Biochemist: A tryptophan on one of the target's helices sits in the site, with phenylalanines and an acidic loop nearby. The protein is a Cro/CI family transcriptional regulator from Lactobacillales, possibly just one domain, and the binder is a nanobody.

The target: MNQWLKKKRESLGYTQESFAKEIGIAKTTYSSYEQGYRNPTVQTAKKMAKILQVPWTIFFDEEVLETYDF

The starting nanobody: QVQLQESGGGLVQAGGSLRLSCAASGQTDGIFLMGWFRQAPGKEREFVALINLRSGSTYYADSVQGRFTISRDNAETTVYLQMNSLKPEDTAVYYCAAFQRNLRNPKDYTSYWGQGTQVTVSS

Computed backbone of the complex, before any changes:
Amino acid sequence: MNQWLKKKRESLGYTQESFAKEIGIAKTTYSSYEQGYRNPTVQTAKKMAKILQVPWTIFFDEEVLETYDF
Amino acid sequence: QVQLQESGGGLVQAGGSLRLSCAASGQTDGIFLMGWFRQAPGKEREFVALINLRSGSTYYADSVQGRFTISRDNAETTVYLQMNSLKPEDTAVYYCAAFQRNLRNPKDYTSYWGQGTQVTVSS
């Protein structure tokens, strides 16, 4: 669903579990962000964005195409 | 370019209310997210509230949840912050922010910030 997020996580060598651990959230919570079922809080989005080196506002952009690679 | 104009700040007694406004002008195409941040003296700027201008989804900092309401004007790129049950801890300069995706280069994201409006809550 959020292919850009999955691609960026994988490009940095993280599993869902290791990335969730780095952020300090449950794996199931992180998985819901990749699937598009939930949006993160602004605080969590900023944490993720810092590691992923993306603008944190991308997490709240509902029109990001799955083909974008940042 | 995009310009943001805040208004509505001022001095209010604890327990009181204020309503802030922020109007975006200029090249506003692609603005998808607007909101409010605040900075108290000697502190870092902190998130207060956001609204997605397409879906209407809202997001709040824990410290303001249930007291503040962000809303939008359907006809213009304008957002409002209704601040109820104000506390001295809410004293800060409040900054409007707008976040834009470049429609010609959709991987480009830009942020714009207003000049700020002072909110002072006295005990």

Structural biologist: All the structures and binding effects we discuss are computed, not measured. Numbering runs sequentially along each chain, with no antibody scheme. Each mutant is compared with the reference, meaning the best design so far.

Biochemist: Take D29F/K107A. Binder D29 in CDR1 has no steady contact, and K107 in CDR3 lies against target F70. Does the pair weaken predicted binding?

Structural biologist: Yes, greatly. F29 finds no partner and A107 still meets F70, but binder F32, R101 and Y109 lose some packing. Despite new hydrogen bonds to target E62, the mutant falls far behind, and the contacts don't clearly say why.

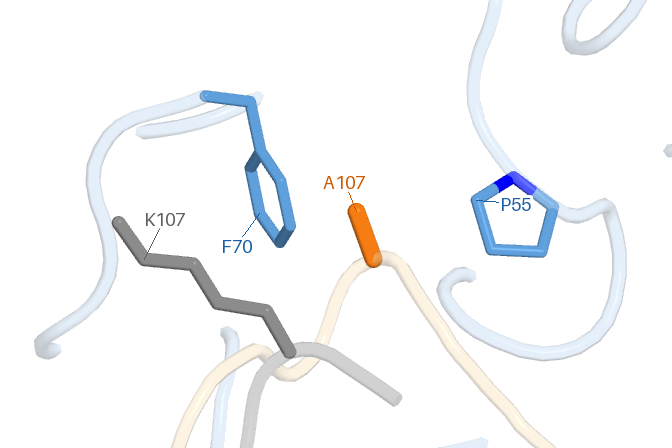
K107A near target P55 and F70, with the old binder overlaid on the new pose; in close-ups the old side chain is gray, the new one orange and target residues blue. Throughout, dashed lines are the polar contacts of just the one model drawn; the text goes by what most predictions agree on, which may be fewer bonds.

Biochemist: In F32W/Y109N, binder F32 in CDR1 starts against target T57, F60 and D61. Y109 in CDR3 rests on target P55, I58 and D61, hydrogen-bonding to the last. Is this mutant predicted to bind worse?

Structural biologist: Yes, worse. W32 keeps the same partners, while N109 only grazes target T57. Asparagine probably lacks the reach and surface to replace tyrosine, though tryptophan may share the blame.

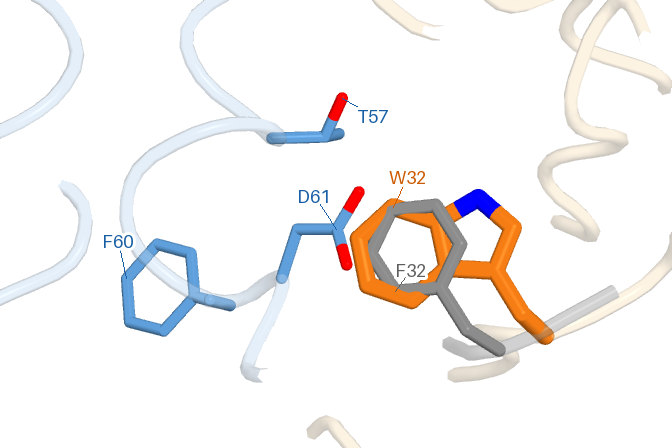
F32W beside target T57, F60 and D61.

Biochemist: F32I/Y59W also changes binder Y59 in CDR2, which hydrogen-bonds to target N39 and leans on F60. Is it a worse binder than the reference in the predictions?

Structural biologist: No, about the same. I32 touches only target D61. W59 loses the hydrogen bond but stays on target F60, which binder L50 now reaches too. That may offset the losses. The starting design remains the reference.

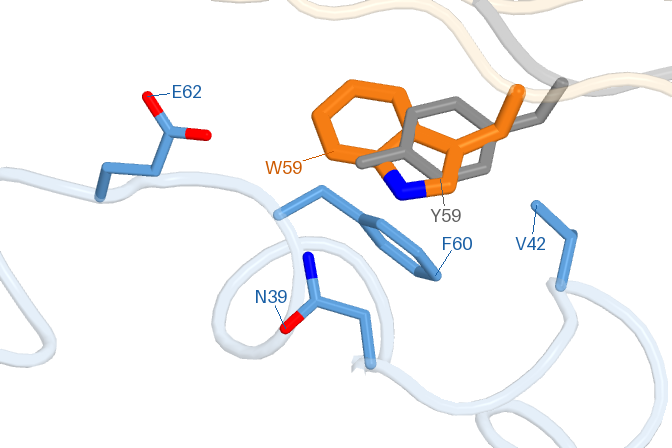
Y59W among target N39, V42, F60 and E62.

Biochemist: Binder R54 in CDR2 forms a salt bridge with target E63. What happens to modelled binding with F32G/R54I?

Structural biologist: It gets weaker. G32 has no steady contact, and I54 merely brushes E63. Losing a ring and a charge pair together could explain it, but we can't divide the cost.

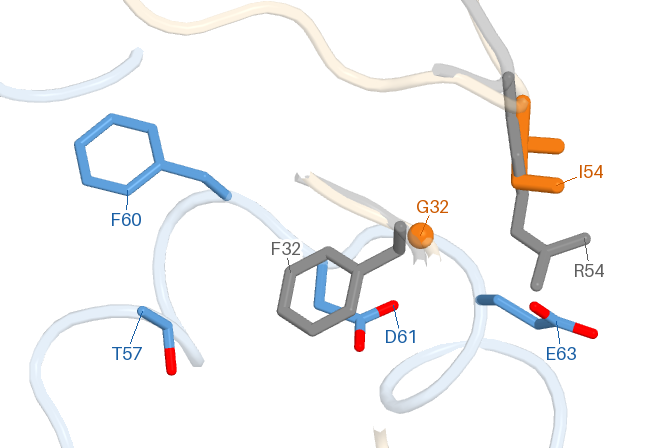
F32G and R54I with target T57, F60, D61 and E63.

Biochemist: Binder F99 in CDR3 sits against target W56 and T57. What would you expect from Y59N/F99R, which replaces both that ring and the one on target F60?

Structural biologist: Expect much weaker binding. The prediction settles on no reliable pose, so there are no new contacts to read. Putting polar or charged groups against the target's aromatic residues plausibly costs too much packing.

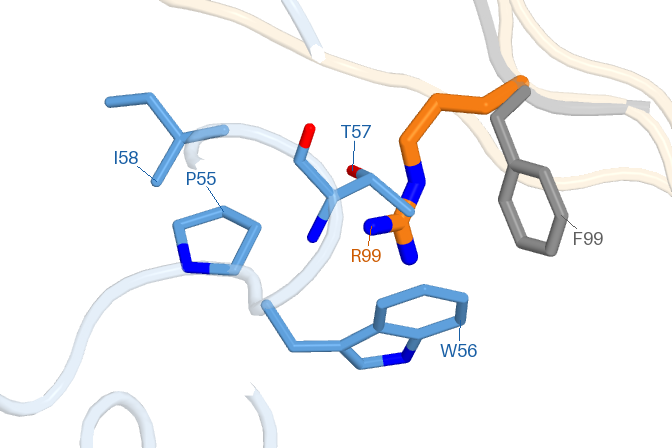
F99R overlaid on the reference pose, near target P55, W56, T57 and I58.

Biochemist: Binder N52 in CDR2 hydrogen-bonds to the backbone of target F60. Does N52R/F99Y, which also alters the ring on W56, weaken predicted binding?

Structural biologist: No, it strengthens it. R52 keeps that bond, lies along target F60 and E62, and forms a salt bridge with E62. Y99 retains the old ring's partners. A long, positive side chain seems suited to the acidic loop, though the edits come together. Both enter the reference.

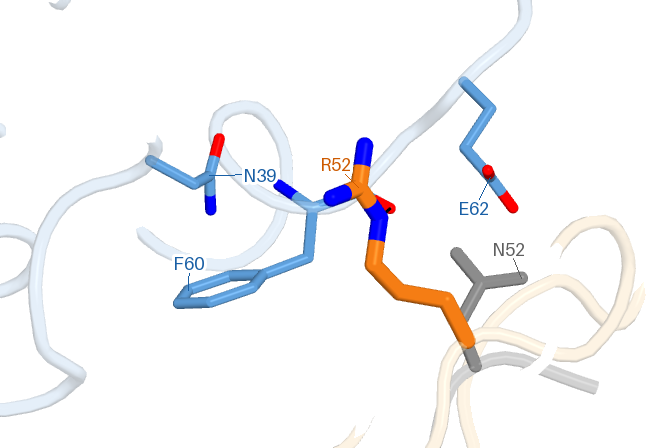
N52R with target N39, F60 and E62.

Biochemist: F32H/P106L changes the CDR1 ring again, plus binder P106 in CDR3, which touches target Y68. Is it expected to bind worse?

Structural biologist: Yes, worse. L106 stays on Y68, but H32 keeps only target D61, and binder R52 loses its salt bridge. Histidine may be too polar here, or losing proline may loosen CDR3.

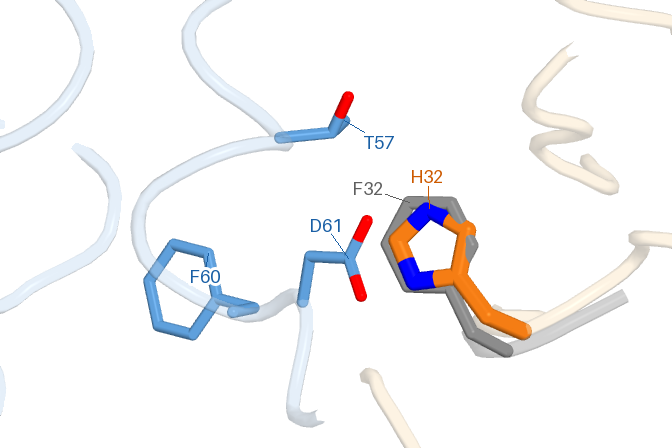
F32H near target T57, F60 and D61.

Biochemist: F32L/Y99V replaces the binder rings lying on either side of target T57, against F60 and W56. Is the result predicted to be a worse binder?

Structural biologist: Yes, far worse, with no dependable pose. The earlier mutant with isoleucine at 32 holds its own, so I suspect valine at 99 is too short to cover target W56. Neither edit is isolated, though.

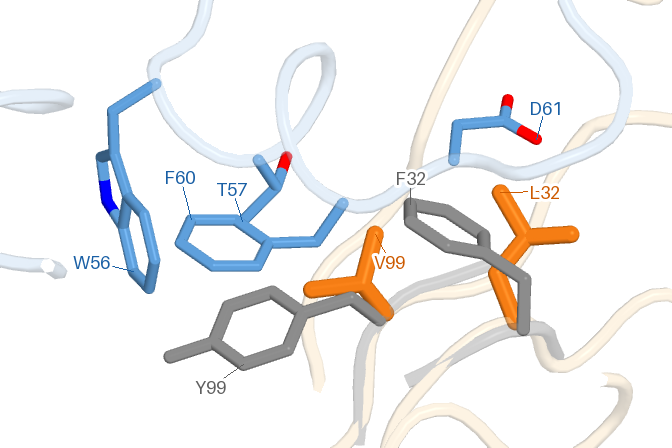
Y99V and F32L overlaid on the reference pose, with target W56, T57, F60 and D61.

Biochemist: Binder L33 in CDR1 nestles against target T57 and F60, and Y109 still hydrogen-bonds to target D61. What happens in the predictions with L33F/Y109V?

Structural biologist: Binding gets much weaker, and the placement becomes uncertain. Phenylalanine may crowd leucine's space, while valine offers neither tyrosine's broad face nor its hydroxyl.

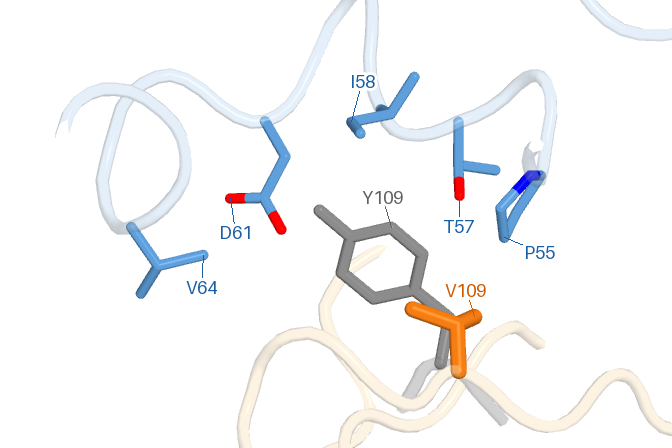
Y109V with target P55, T57, I58, D61 and V64.

Biochemist: Binder R54 now lies against target E62 as well as pairing with E63, and F32 has its original partners. What would you expect from F32H/R54K?

Structural biologist: Expect much weaker binding. H32 again touches only target D61. K54 keeps the salt bridge but loses the packing. This does worse than F32H/P106L, suggesting that arginine's flat guanidinium group offers something beyond charge.

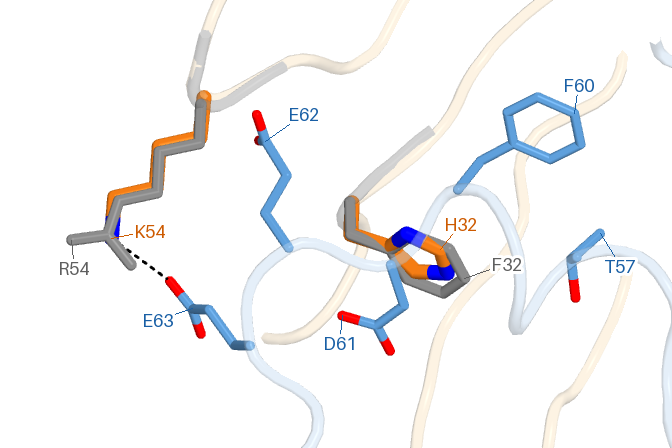
F32H and R54K with target T57, F60, D61, E62 and E63.

Biochemist: Y99F/K107A restores the original ring against target W56 and T57, and trims the lysine on target F70. Does it weaken computed binding?

Structural biologist: No, binding looks unaffected, and both positions keep their partners. The hydroxyl at 99 seems dispensable, which points to N52R for the earlier gain. It also casts suspicion on D29F in the first mutant, although the background differs. The reference stays.

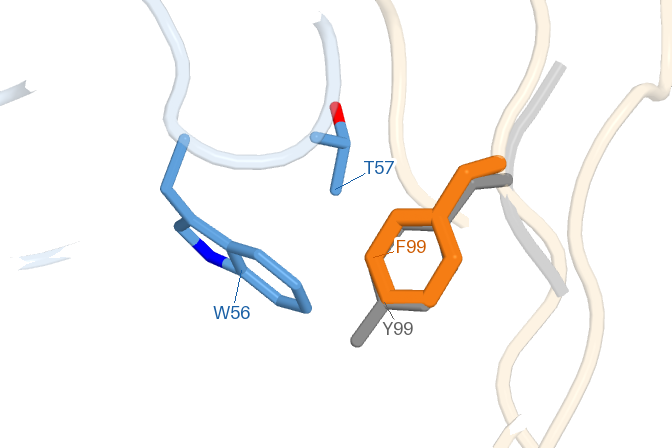
Y99F against target W56 and T57.

Biochemist: Binder S57 in CDR2 has no steady contact, while Y59 now simply rests on target N39 and F60. Is S57D/Y59F predicted to bind worse?

Structural biologist: No, better. Binder F59 keeps both contacts, and D57 sits near target E62, a like charge that would normally repel. Meanwhile binder R52 gains hydrogen bonds to target N39 and the backbone of the target's own F59. The pair may position that arginine better. Both edits join the reference.

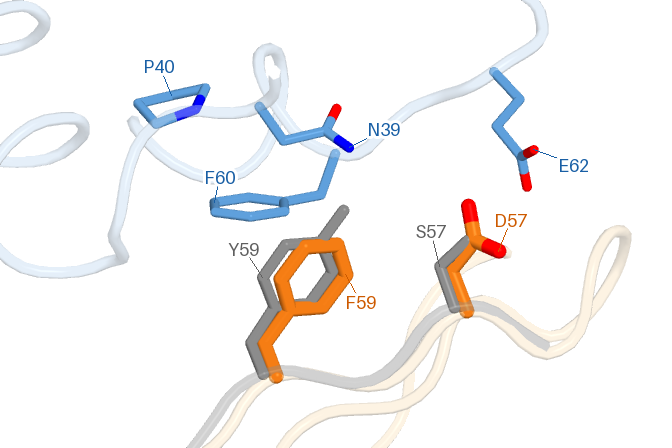
Y59F and S57D with target N39, P40, F60 and E62.

Biochemist: In I31T/K107A, binder I31 in CDR1 has no steady contact, and K107 still meets target F70. Is this a worse binder in the model?

Structural biologist: No, about the same. T31 finds no partner either, and A107 touches target Y68 and F70. Neither original side chain seems essential, and the reference is unchanged.

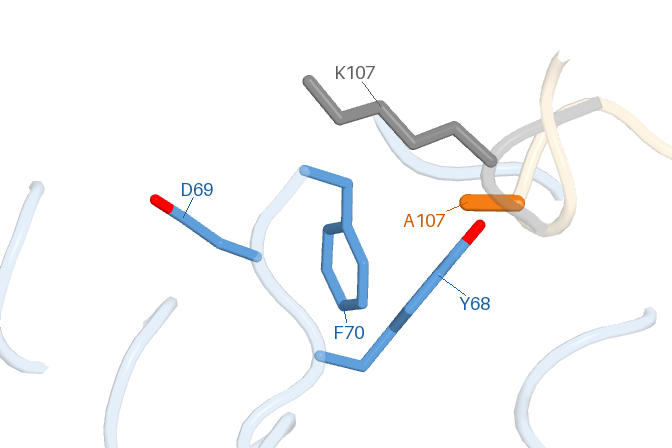
K107A near target Y68, D69 and F70.

Biochemist: L33H/D57S changes the binder leucine on target T57 and F60, and removes the charge near target E62. What happens to predicted binding?

Structural biologist: It gets much weaker, with no trustworthy pose. Earlier references dock well with serine at binder position 57, so histidine is the likelier cause. Together with the phenylalanine mutant, this suggests that position 33 accommodates rings poorly.

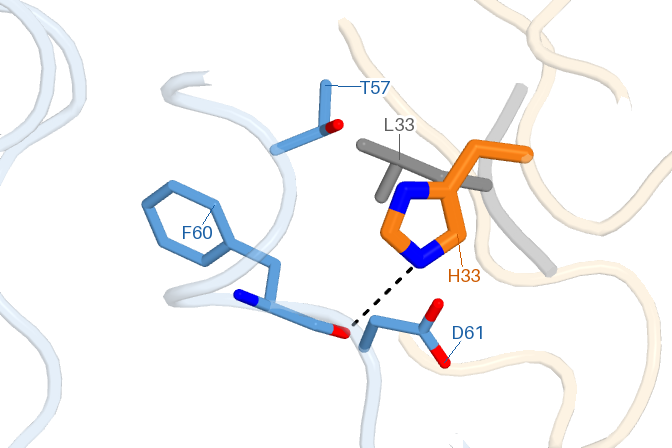
L33H beside target T57, F60 and D61.

Biochemist: Binder L103 in CDR3 makes no steady contact. What would you expect from L103I/K107A, again shortening the lysine on target F70?

Structural biologist: Expect stronger binding, probably. I103 has no steady contact either, A107 lies on target Y68 instead of F70, and binder F32 leaves target T57. Those contacts don't explain the gain. Isoleucine might favor a useful loop shape, but that's conjecture. This becomes the reference.

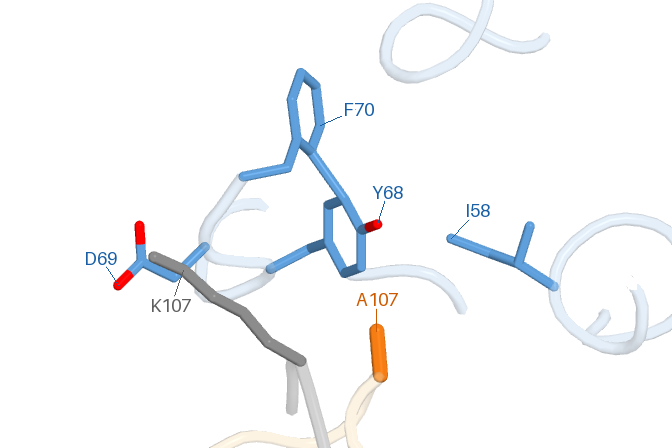
K107A with target I58, Y68, D69 and F70.

Biochemist: Binder R52 hydrogen-bonds to target N39 and the backbone of target F59 and F60, while binder F59 rests on N39 and F60. Does the binder edit pair R52K/F59W weaken predicted binding?

Structural biologist: Yes, greatly. K52 forms a salt bridge with target E62 but loses all those hydrogen bonds, and W59 adds one to the backbone of target P40. Tryptophan looks tolerable at 59 in an earlier mutant, so lysine probably can't reproduce arginine's network.

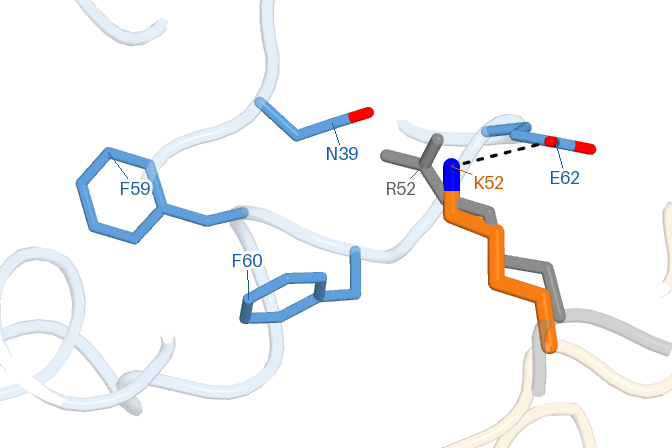
R52K among target N39, F59, F60 and E62.

Biochemist: Binder R101 in CDR3 forms salt bridges with target D61 and E63. Is F59M/R101L, which also removes the binder ring on target F60, expected to bind worse?

Structural biologist: Yes, far worse, and no convincing pose emerges. Leucine can't pair with acids and methionine lacks a flat aromatic face, so either could be responsible.

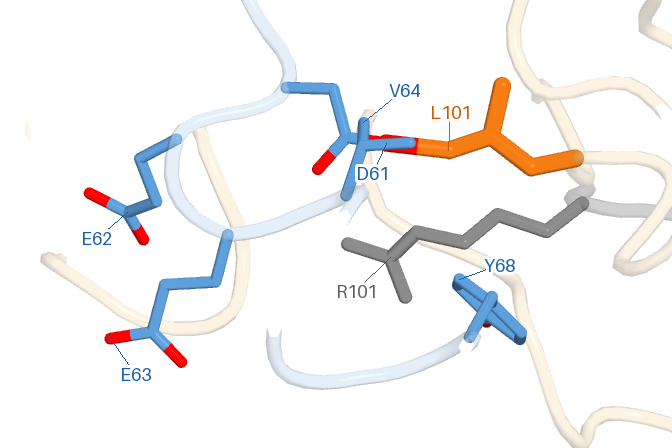
R101L near target D61, E62, E63, V64 and Y68.

Biochemist: Which design comes out best overall?

Structural biologist: The one carrying N52R/S57D/Y59F/F99Y/L103I/K107A. It has a confidently modelled interface and is predicted to bind far better than the start.

Its sequence: QVQLQESGGGLVQAGGSLRLSCAASGQTDGIFLMGWFRQAPGKEREFVALIRLRSGDTFYADSVQGRFTISRDNAETTVYLQMNSLKPEDTAVYYCAAYQRNIRNPADYTSYWGQGTQVTVSS

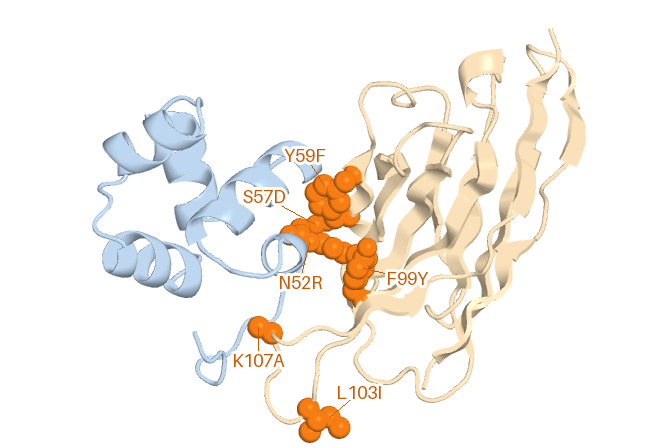
The final complex, with the target pale blue, the binder pale orange and side chains that differ from the start as orange spheres.

Biochemist: So what does this target want from a binder?

Structural biologist: The predictions favor nonpolar cover over target W56, T57 and F60. That means phenylalanine or tyrosine at binder position 99, a ring at 59 with phenylalanine in the best design, leucine at 33 and a hydrophobic residue, preferably phenylalanine, at 32. Binder F37 and L50 also meet target W56, and F47 meets V42, though these are never varied.

Around the acidic loop, they favor binder R52 for its hydrogen bonds, R54 for target E63, R101 for D61 and E63, and Y109 for packing and bonding to D61. Alanine suffices at binder position 107. Avoid replacing those arginines, even with lysine at 52 or 54, shrinking 99 or 109, or putting a ring at 33. Since every edit comes paired, these preferences remain inferences.